User: The target is p2-like prophage tail protein X from Novispirillaceae, possibly just one domain of it.

Target sequence: MRTYAVDQDGIRLDRVVLDAYGTLAGAYEAVIEANPGLAGRIQALMAGDVVNLPSLPNPVQGAALPQRLFD

Starting nanobody, numbered sequentially: QVQLQESGGGLVQAGGSLRLSCAASGYSIRFWDMGWYRQAPGKEREFVAAISDGGRTKYADSVKGRFTISRDNAKNTVYLQMNSLKPEDTAVYYCAAESIFLPGYLYWGQGTQVTVSS

Predicted complex (target, then binder):
């Protein structure tokens, strides 16, 4: 699990999730569960907040991708 | 939603050049690995080139020295410069994107056709 350090007030959690995962589906709930202390501020994070970003298995497509772009 | 749109494909004679573009939307490519794959008729999709978020590049042996991948994070776009094209480069070229937070999950574009005539 990696972290994202919020550097200014007013950043939305859904924007962080979109930038990190490319989708909200499945990822937004996982990030909320990994960050219970942020639940009251998900619409406007504060500078100094730390957002935990879990690595997720390939949950949506099911098709095995044969390779990574980089190791 | 991640969307990848390829452009720049077309018909070119052997020895010619083309530049492919992949315009991304729905996310910022600055933190993502980006790449190109291709698929010729009757063949499996094969890796062509990749560029990391930090600018490191990787190429298939068959294209080294002829193709150059680059990224312009301000335009949210990745390029593939293809020089010294050969008939065996004929394929549909697909842009691919991979988040480090979804390892093994590649987002794909719709593809652009490149045809190299002899």
């Amino acid at each position: 699990m990696r972290t994202y350090a919020v550097d200014q007030d007013g950043i939305r959690l859904d924007r962080v999730v979109l930038d990190a995962y490319g989708t909200l589906a499945g990822a937004y709930e996982a990030v909320i569960e990994a960050n219970p202390g942020l639940a009251g501020r998900i619409q406007a994070l504060m500078a100094g907040d730390v957002v935990n970003l879990p690595s997720l298995p390939n949950p949506v497509q099911g098709a095995a991708l044969p390779q990574r772009l980089f190791d | 939603q991640v969307q990848l749109q390829e452009s720049g494909g077309g018909l070119v004679q052997a020895g010619g050049s083309l530049r492919l573009s992949c315009a991304a939307s729905g996310y910022s490519i600055r933190f993502w690995d980006m790449g190109w794959y291709r698929q010729a008729p009757g063949k499996e999709r094969e890796f062509v080139a990749a560029i990391s978020d930090g600018g490191r590049t990787k190429y298939a042996d068959s294209v080294k020295g002829r193709f150059t991948i680059s990224r312009d994070n301000a335009k949210n776009t990745v390029y593939l410069q293809m020089n010294s094209l050969k008939p065996e480069d004929t394929a549909v070229y697909y842009c691919a994107a991979e988040s480090i937070f979804l390892p093994g999950y590649l987002y794909w574009g719709q593809g652009t056709q490149v045809t190299v005539s002899s």

Reply: Every structure and binding outcome here is a computed prediction, not a measurement.

User: Is the Trp32Tyr design predicted to bind worse than the starting nanobody?

Reply: No, they're comparable, so the start remains the current lead. In CDR1, Trp32 hydrogen-bonds to the backbone of target Asp19 and rests against Tyr21 and Gly22. Tyrosine keeps that bond and adds one to the Gly22 backbone, but gives up the packing, perhaps an even trade.

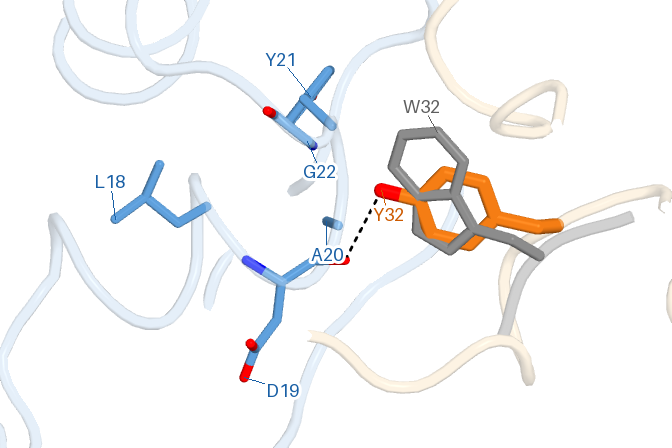
Trp32Tyr beside target Asp19, Tyr21 and Gly22, with the old side chain gray, the new one orange and target residues blue. Throughout, dashed lines are the polar contacts of just the one model drawn; only those that persist from model to model count as bonds in the text.

User: Consider Ile100Thr with Tyr107Phe. Do they raise, lower or preserve predicted binding?

Reply: They lower it. Both sit in CDR3, where Ile100 leans on target Arg2 and Tyr107 only grazes target Tyr21 and Gly22. The design has no reliable placement on the target. Smaller, polar threonine may cover the arginine's hydrocarbon stem less well, but either swap could be responsible.

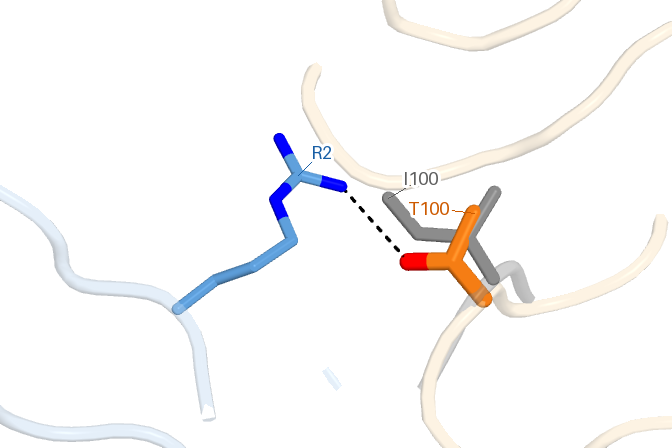
Ile100Thr near target Arg2.

User: Which direction does predicted affinity move with Phe101Ile?

Reply: Downward. This CDR3 ring nestles among target Arg2, Ala20, Tyr21 and Leu53, while its backbone hydrogen-bonds to that of target Leu56. With isoleucine, the complex is too uncertain to read. Both side chains are hydrophobic, which suggests that shape matters in this pocket.

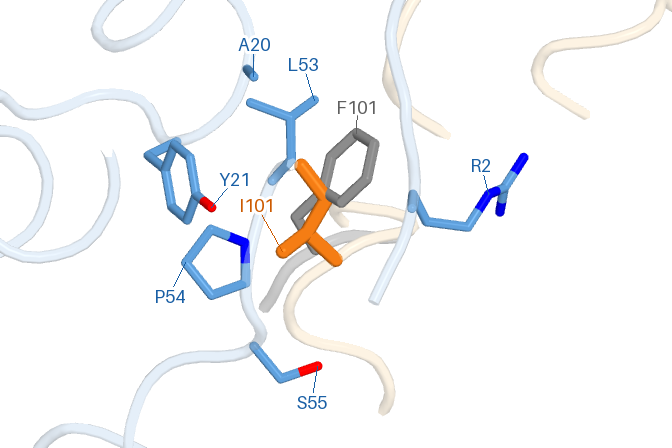
Phe101Ile among target Arg2, Ala20, Tyr21 and Leu53.

User: With Glu98Asp and Phe101Trp, does the modelled binder hold on any differently?

Reply: Yes, it is predicted to lose hold, and no dependable arrangement emerges. Glu98 in CDR3 forms a salt bridge with target Arg68 and a hydrogen bond to the target's Leu69 backbone. Aspartate may be too short to manage both, or tryptophan may crowd the pocket around position 101.

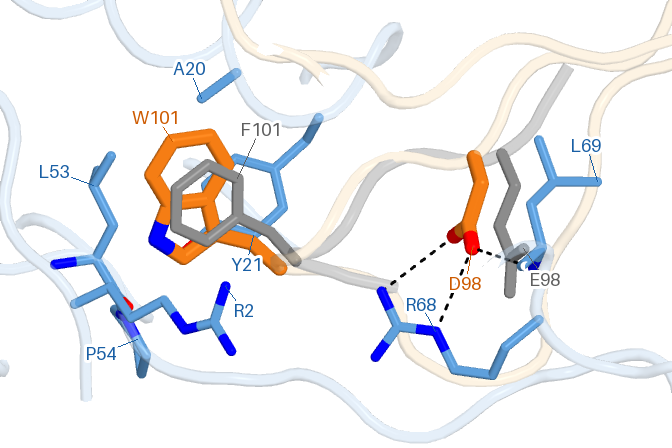
Phe101Trp and Glu98Asp with target Tyr21, Leu53, Arg68 and Leu69.

User: Is predicted binding lost with Ser52Pro and Ile100Asn?

Reply: Yes, it declines. Ser52 in CDR2 touches target Phe70, and Ile100 touches target Arg2, but their replacements can't be placed with confidence. Proline might distort CDR2, while asparagine again makes position 100 polar. Their effects can't be separated.

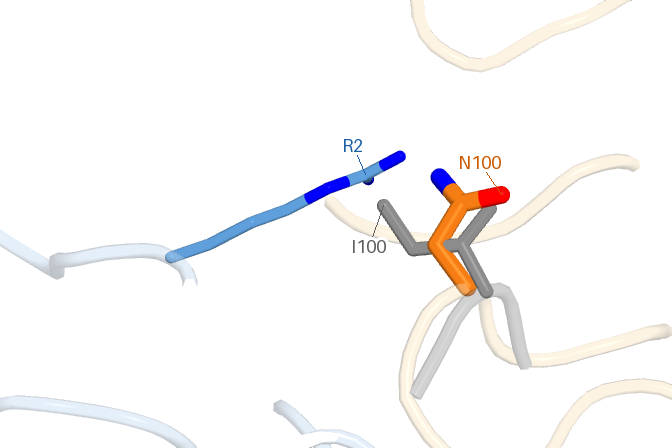
Ile100Asn beside target Arg2.

User: Is the design with Ser52Arg and Phe101Val expected to bind worse than the current lead?

Reply: No, it's predicted to bind better, and both swaps carry forward. Arg52 still meets target Phe70, where a long, flat-ended side chain could suit the ring. Val101 keeps target Ala20, Tyr21, Leu53 and the Leu56 backbone bond, but lets go of Arg2.

In CDR1, binder Phe31 now reaches target Arg2 and Asp19, and binder Ser28 makes a backbone bond with Asp19, although CDR3 sheds some packing. Neither swap can take sole credit, and the contacts don't explain why valine is accommodated when isoleucine fared poorly.

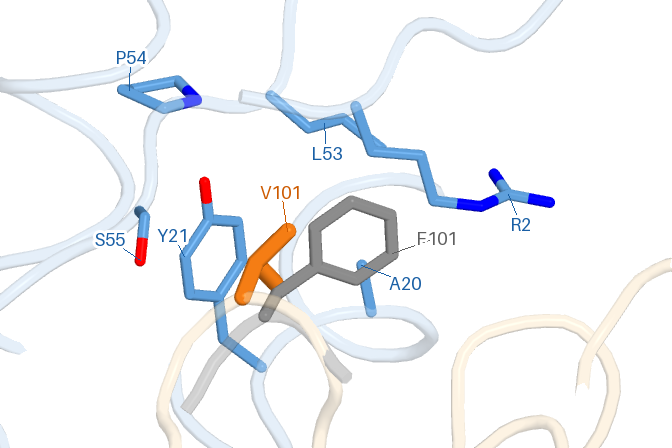
Phe101Val among target Arg2, Ala20, Tyr21 and Leu53.

User: Consider Asp33Gln with Ala97Asn. What happens to predicted binding?

Reply: It falls sharply, leaving no trustworthy model of the complex. Asp33 in CDR1 lies against target Leu69 and Phe70, and Ala97 in CDR3 just brushes that leucine. Both replacements are larger and may crowd these hydrophobic residues, and Asp33's charge disappears too.

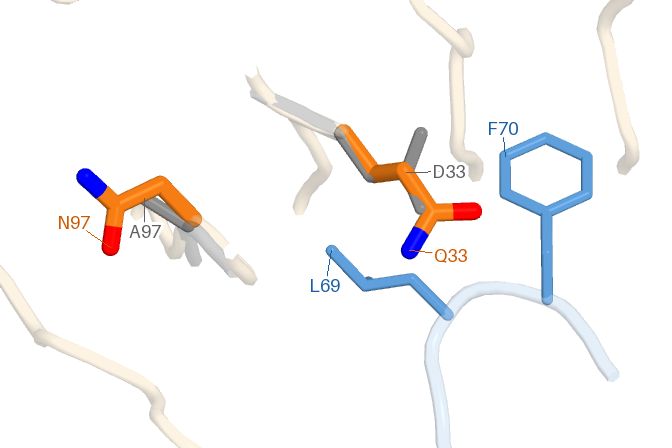
Asp33Gln and Ala97Asn near target Leu69 and Phe70.

User: Which way does predicted affinity move with Ile51Val and Arg52Lys?

Reply: Downward. The CDR2 contacts look much the same: position 51 skims target Phe70 and position 52 rests on it. Farther away, binder Phe31 leaves target Arg2, and binder Leu102 loses its packing and backbone bond with target Asn58. Arginine may suit the ring better than lysine, but valine could instead alter the loop's support.

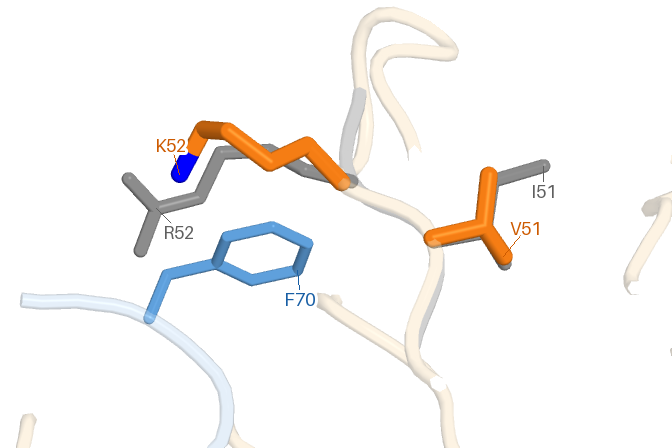
Arg52Lys and Ile51Val beside target Phe70.

User: If we swap in Ile100Tyr and Leu102Met, does the predicted grip change?

Reply: Yes, it weakens. Tyr100 lies against target Arg2, which isoleucine only grazes in the current lead. Met102 keeps target Leu56 and gains Tyr21, but loses leucine's packing and backbone bond with Asn58. Binder Phe31 also leaves target Arg2, and binder Val101 leaves target Ala20, so the new contacts may come at their neighbours' expense.

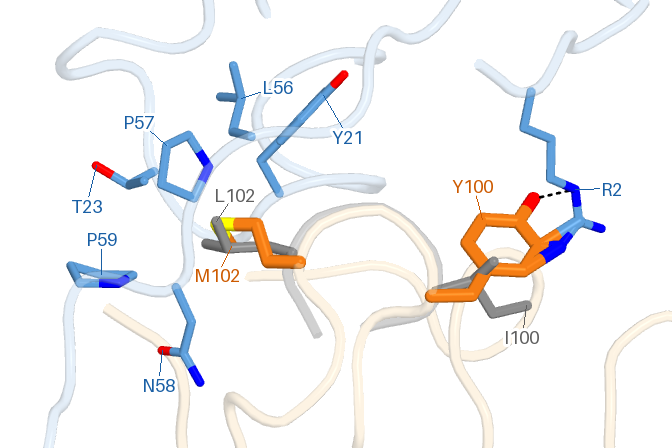
Leu102Met and Ile100Tyr with target Arg2, Tyr21, Leu56 and Asn58.

User: Is predicted binding lost with Tyr105Thr?

Reply: Yes, it declines. In CDR3, Tyr105 rests on target Val60, whereas threonine hydrogen-bonds to target Asn58. Binder Pro103 loses its own backbone bond to Asn58, and extra packing from binder Ile100 and Leu102 evidently doesn't compensate. A broad ring may suit this stretch of the target better.

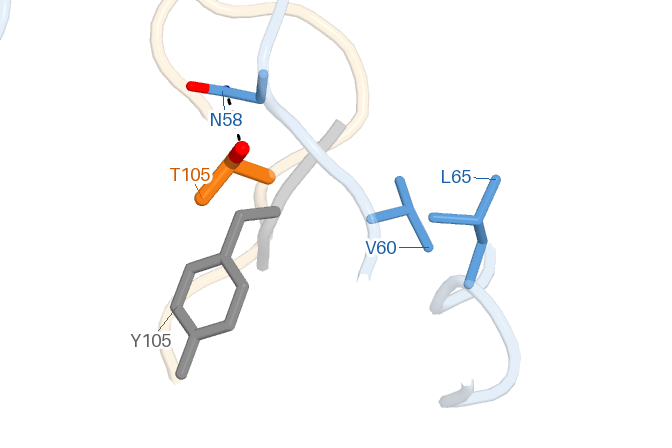
Tyr105Thr near target Asn58 and Val60.

User: Is the design with Asp33Asn and Lys58Tyr predicted to be worse than the current lead?

Reply: Yes, worse, and its position on the target is uncertain. Binder Lys58 in CDR2 hydrogen-bonds to the backbone of target Leu69 and lies along Phe70, a job that rigid tyrosine may do poorly. Asparagine keeps Asp33's size beside the same target residues but removes its charge. Either could matter.

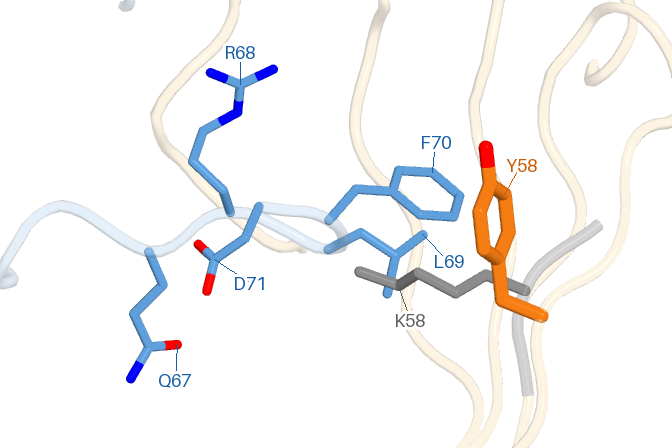
Lys58Tyr beside target Arg68, Leu69 and Phe70.

User: Consider Asp33Tyr with Asp53Tyr. Do they raise, lower or preserve predicted binding?

Reply: They lower it greatly, with no credible docking. Binder Asp53 in CDR2 forms a salt bridge with target Arg2, which tyrosine cannot do. At position 33, a bulky ring may not fit against target Leu69 and Phe70.

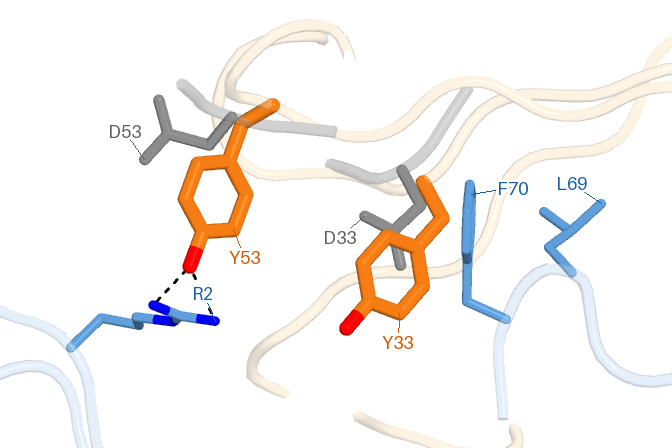
Asp33Tyr and Asp53Tyr with target Arg2, Leu69 and Phe70.

User: Where does predicted affinity go with Tyr27Asp and Asp33Phe?

Reply: Steeply downward, and the complex is again unresolved. Tyr27 in CDR1 sits against target Asp19, so aspartate there could bring like charges together. Phe33 puts another large ring beside target Leu69 and Phe70. Every design replacing Asp33 so far fares worse, though always with a second swap.

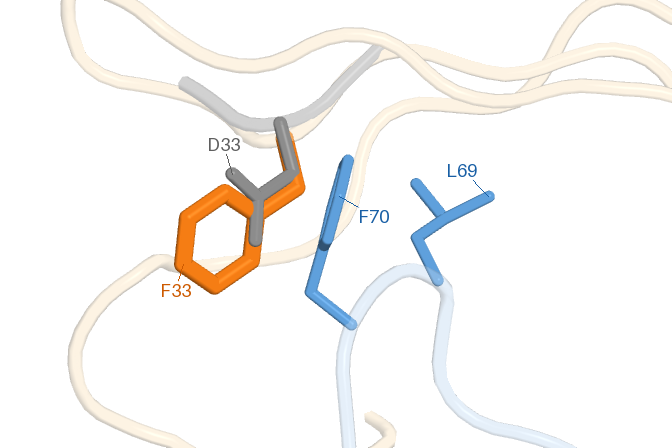
Asp33Phe near target Leu69 and Phe70, with the variant laid onto the earlier design's pose.

User: With Leu106Gly, does the modelled binder hold on any differently?

Reply: Yes, it is predicted to hold far less well, with no settled binding position. Leu106 in CDR3 meets target Leu65 and Leu69. Glycine removes that hydrophobic side chain and may also loosen the loop. As a lone swap, it points directly to this leucine's importance.

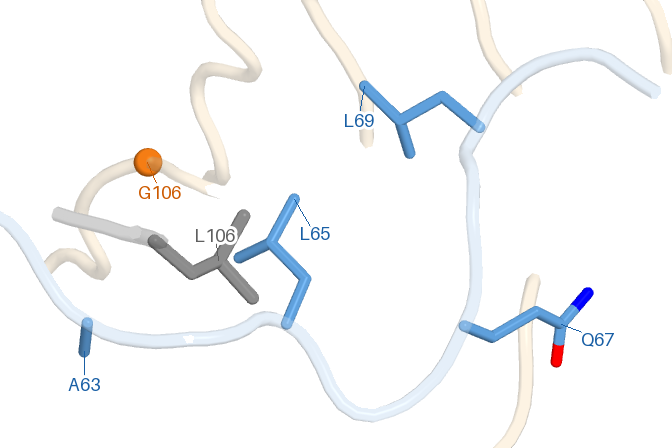
Leu106Gly near target Leu65, Gln67 and Leu69.

User: Is predicted binding lost with Gly54Asp?

Reply: No, it's gained, and Asp54 joins the current lead. Neither residue at this CDR2 position touches the target consistently, so the effect appears indirect. Binder Asp33 gains a salt bridge with target Arg2, binder Tyr27 bonds to the target's Asp19 backbone, and framework Tyr37 reaches target Pro66. Meanwhile, binder Ser28 leaves Asp19 and binder Phe31 leaves Arg2. Added negative charge or a changed loop shape might help, but the contacts don't settle it.

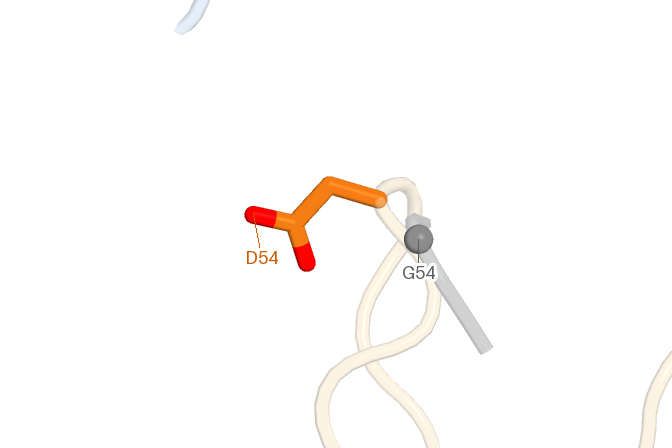
Gly54Asp, with no target residue close enough to be drawn.

User: Is the design with Arg30Lys and Tyr105Ile expected to bind worse than the current lead?

Reply: Yes, worse. In CDR1, lysine keeps arginine's contact with target Tyr4. Tyr105 now lies on target Asn58 and Pro59, whereas isoleucine only brushes Val60. The binder's recent Tyr27 bond and Tyr37 packing also vanish. This fits a preference for a ring at 105, though Lys30 may contribute.

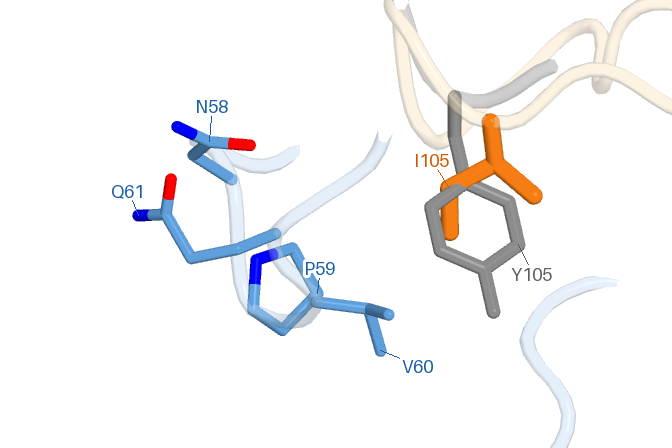
Tyr105Ile near target Asn58, Pro59 and Val60.

User: Consider Tyr27Ile with Val101Phe. Do they raise, lower or preserve predicted binding?

Reply: They raise it, and both are kept. The restored Phe101 adds target Arg2 and Ala20 to valine's contacts, apparently filling the pocket more fully. Ile27 gives up tyrosine's bonds to the target's Asp19 and Ala20 backbone and touches the target only lightly.

Nearby, binder Gly26 gains a backbone bond to target Arg15, and binder Ser28 regains its bond with Asp19, so CDR1 may settle differently. Binder Asp33's salt bridge is lost, along with binder Tyr37's contacts to target Pro66 and Gln67. The gain belongs to the pair.

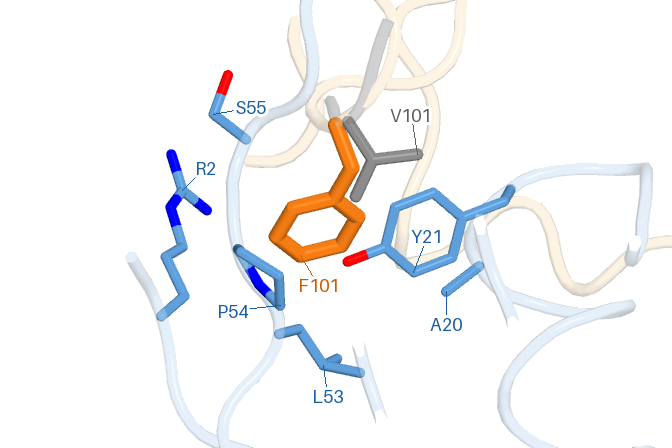
Val101Phe among target Arg2, Ala20, Tyr21 and Leu53.

User: Which design is best overall?

Reply: This last one, which differs from the start by Tyr27Ile, Ser52Arg and Gly54Asp. It is predicted to bind far better than the start, with moderate confidence in the modelled interface.

Final sequence: QVQLQESGGGLVQAGGSLRLSCAASGISIRFWDMGWYRQAPGKEREFVAAIRDDGRTKYADSVKGRFTISRDNAKNTVYLQMNSLKPEDTAVYYCAAESIFLPGYLYWGQGTQVTVSS

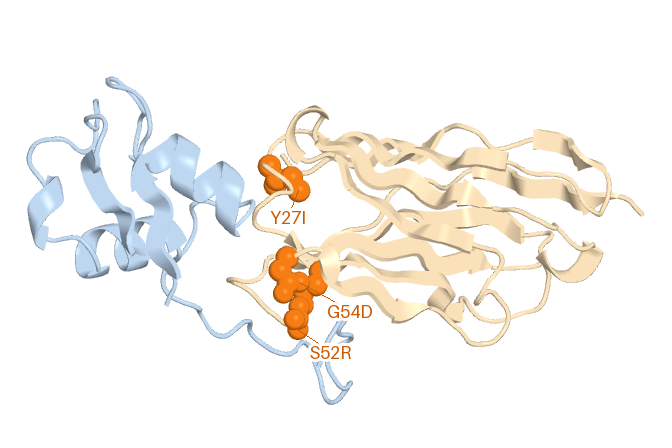
The final complex, with the target pale blue, the binder pale orange and side chains that differ from the start as orange spheres.

User: What does this target want from a binder?

Reply: The predictions favor covering two regions. Around target Asp19 to Tyr21 and Leu53, they favor aromatics at binder positions 31, 32 and 101, although valine at 101 is tolerated alongside Arg52. Backbone bonds from binder Ser28 and Phe101 help fasten this side, while binder Ile100 and Asp53 offer target Arg2 packing and an opposite charge.

At target Arg68 to Phe70, they favor binder Glu98 for the salt bridge, Lys58 for a backbone bond, Leu106 for hydrophobic cover, Arg52 against the ring and compact Asp33. Binder Tyr105 and Asp54 are also favored, the latter without steady contact.

Single swaps argue against Gly106, Thr105 and Ile101. Paired swaps caution, less firmly, against enlarging or neutralizing Asp33, shortening Glu98, removing Asp53's charge or putting a small polar residue at 100.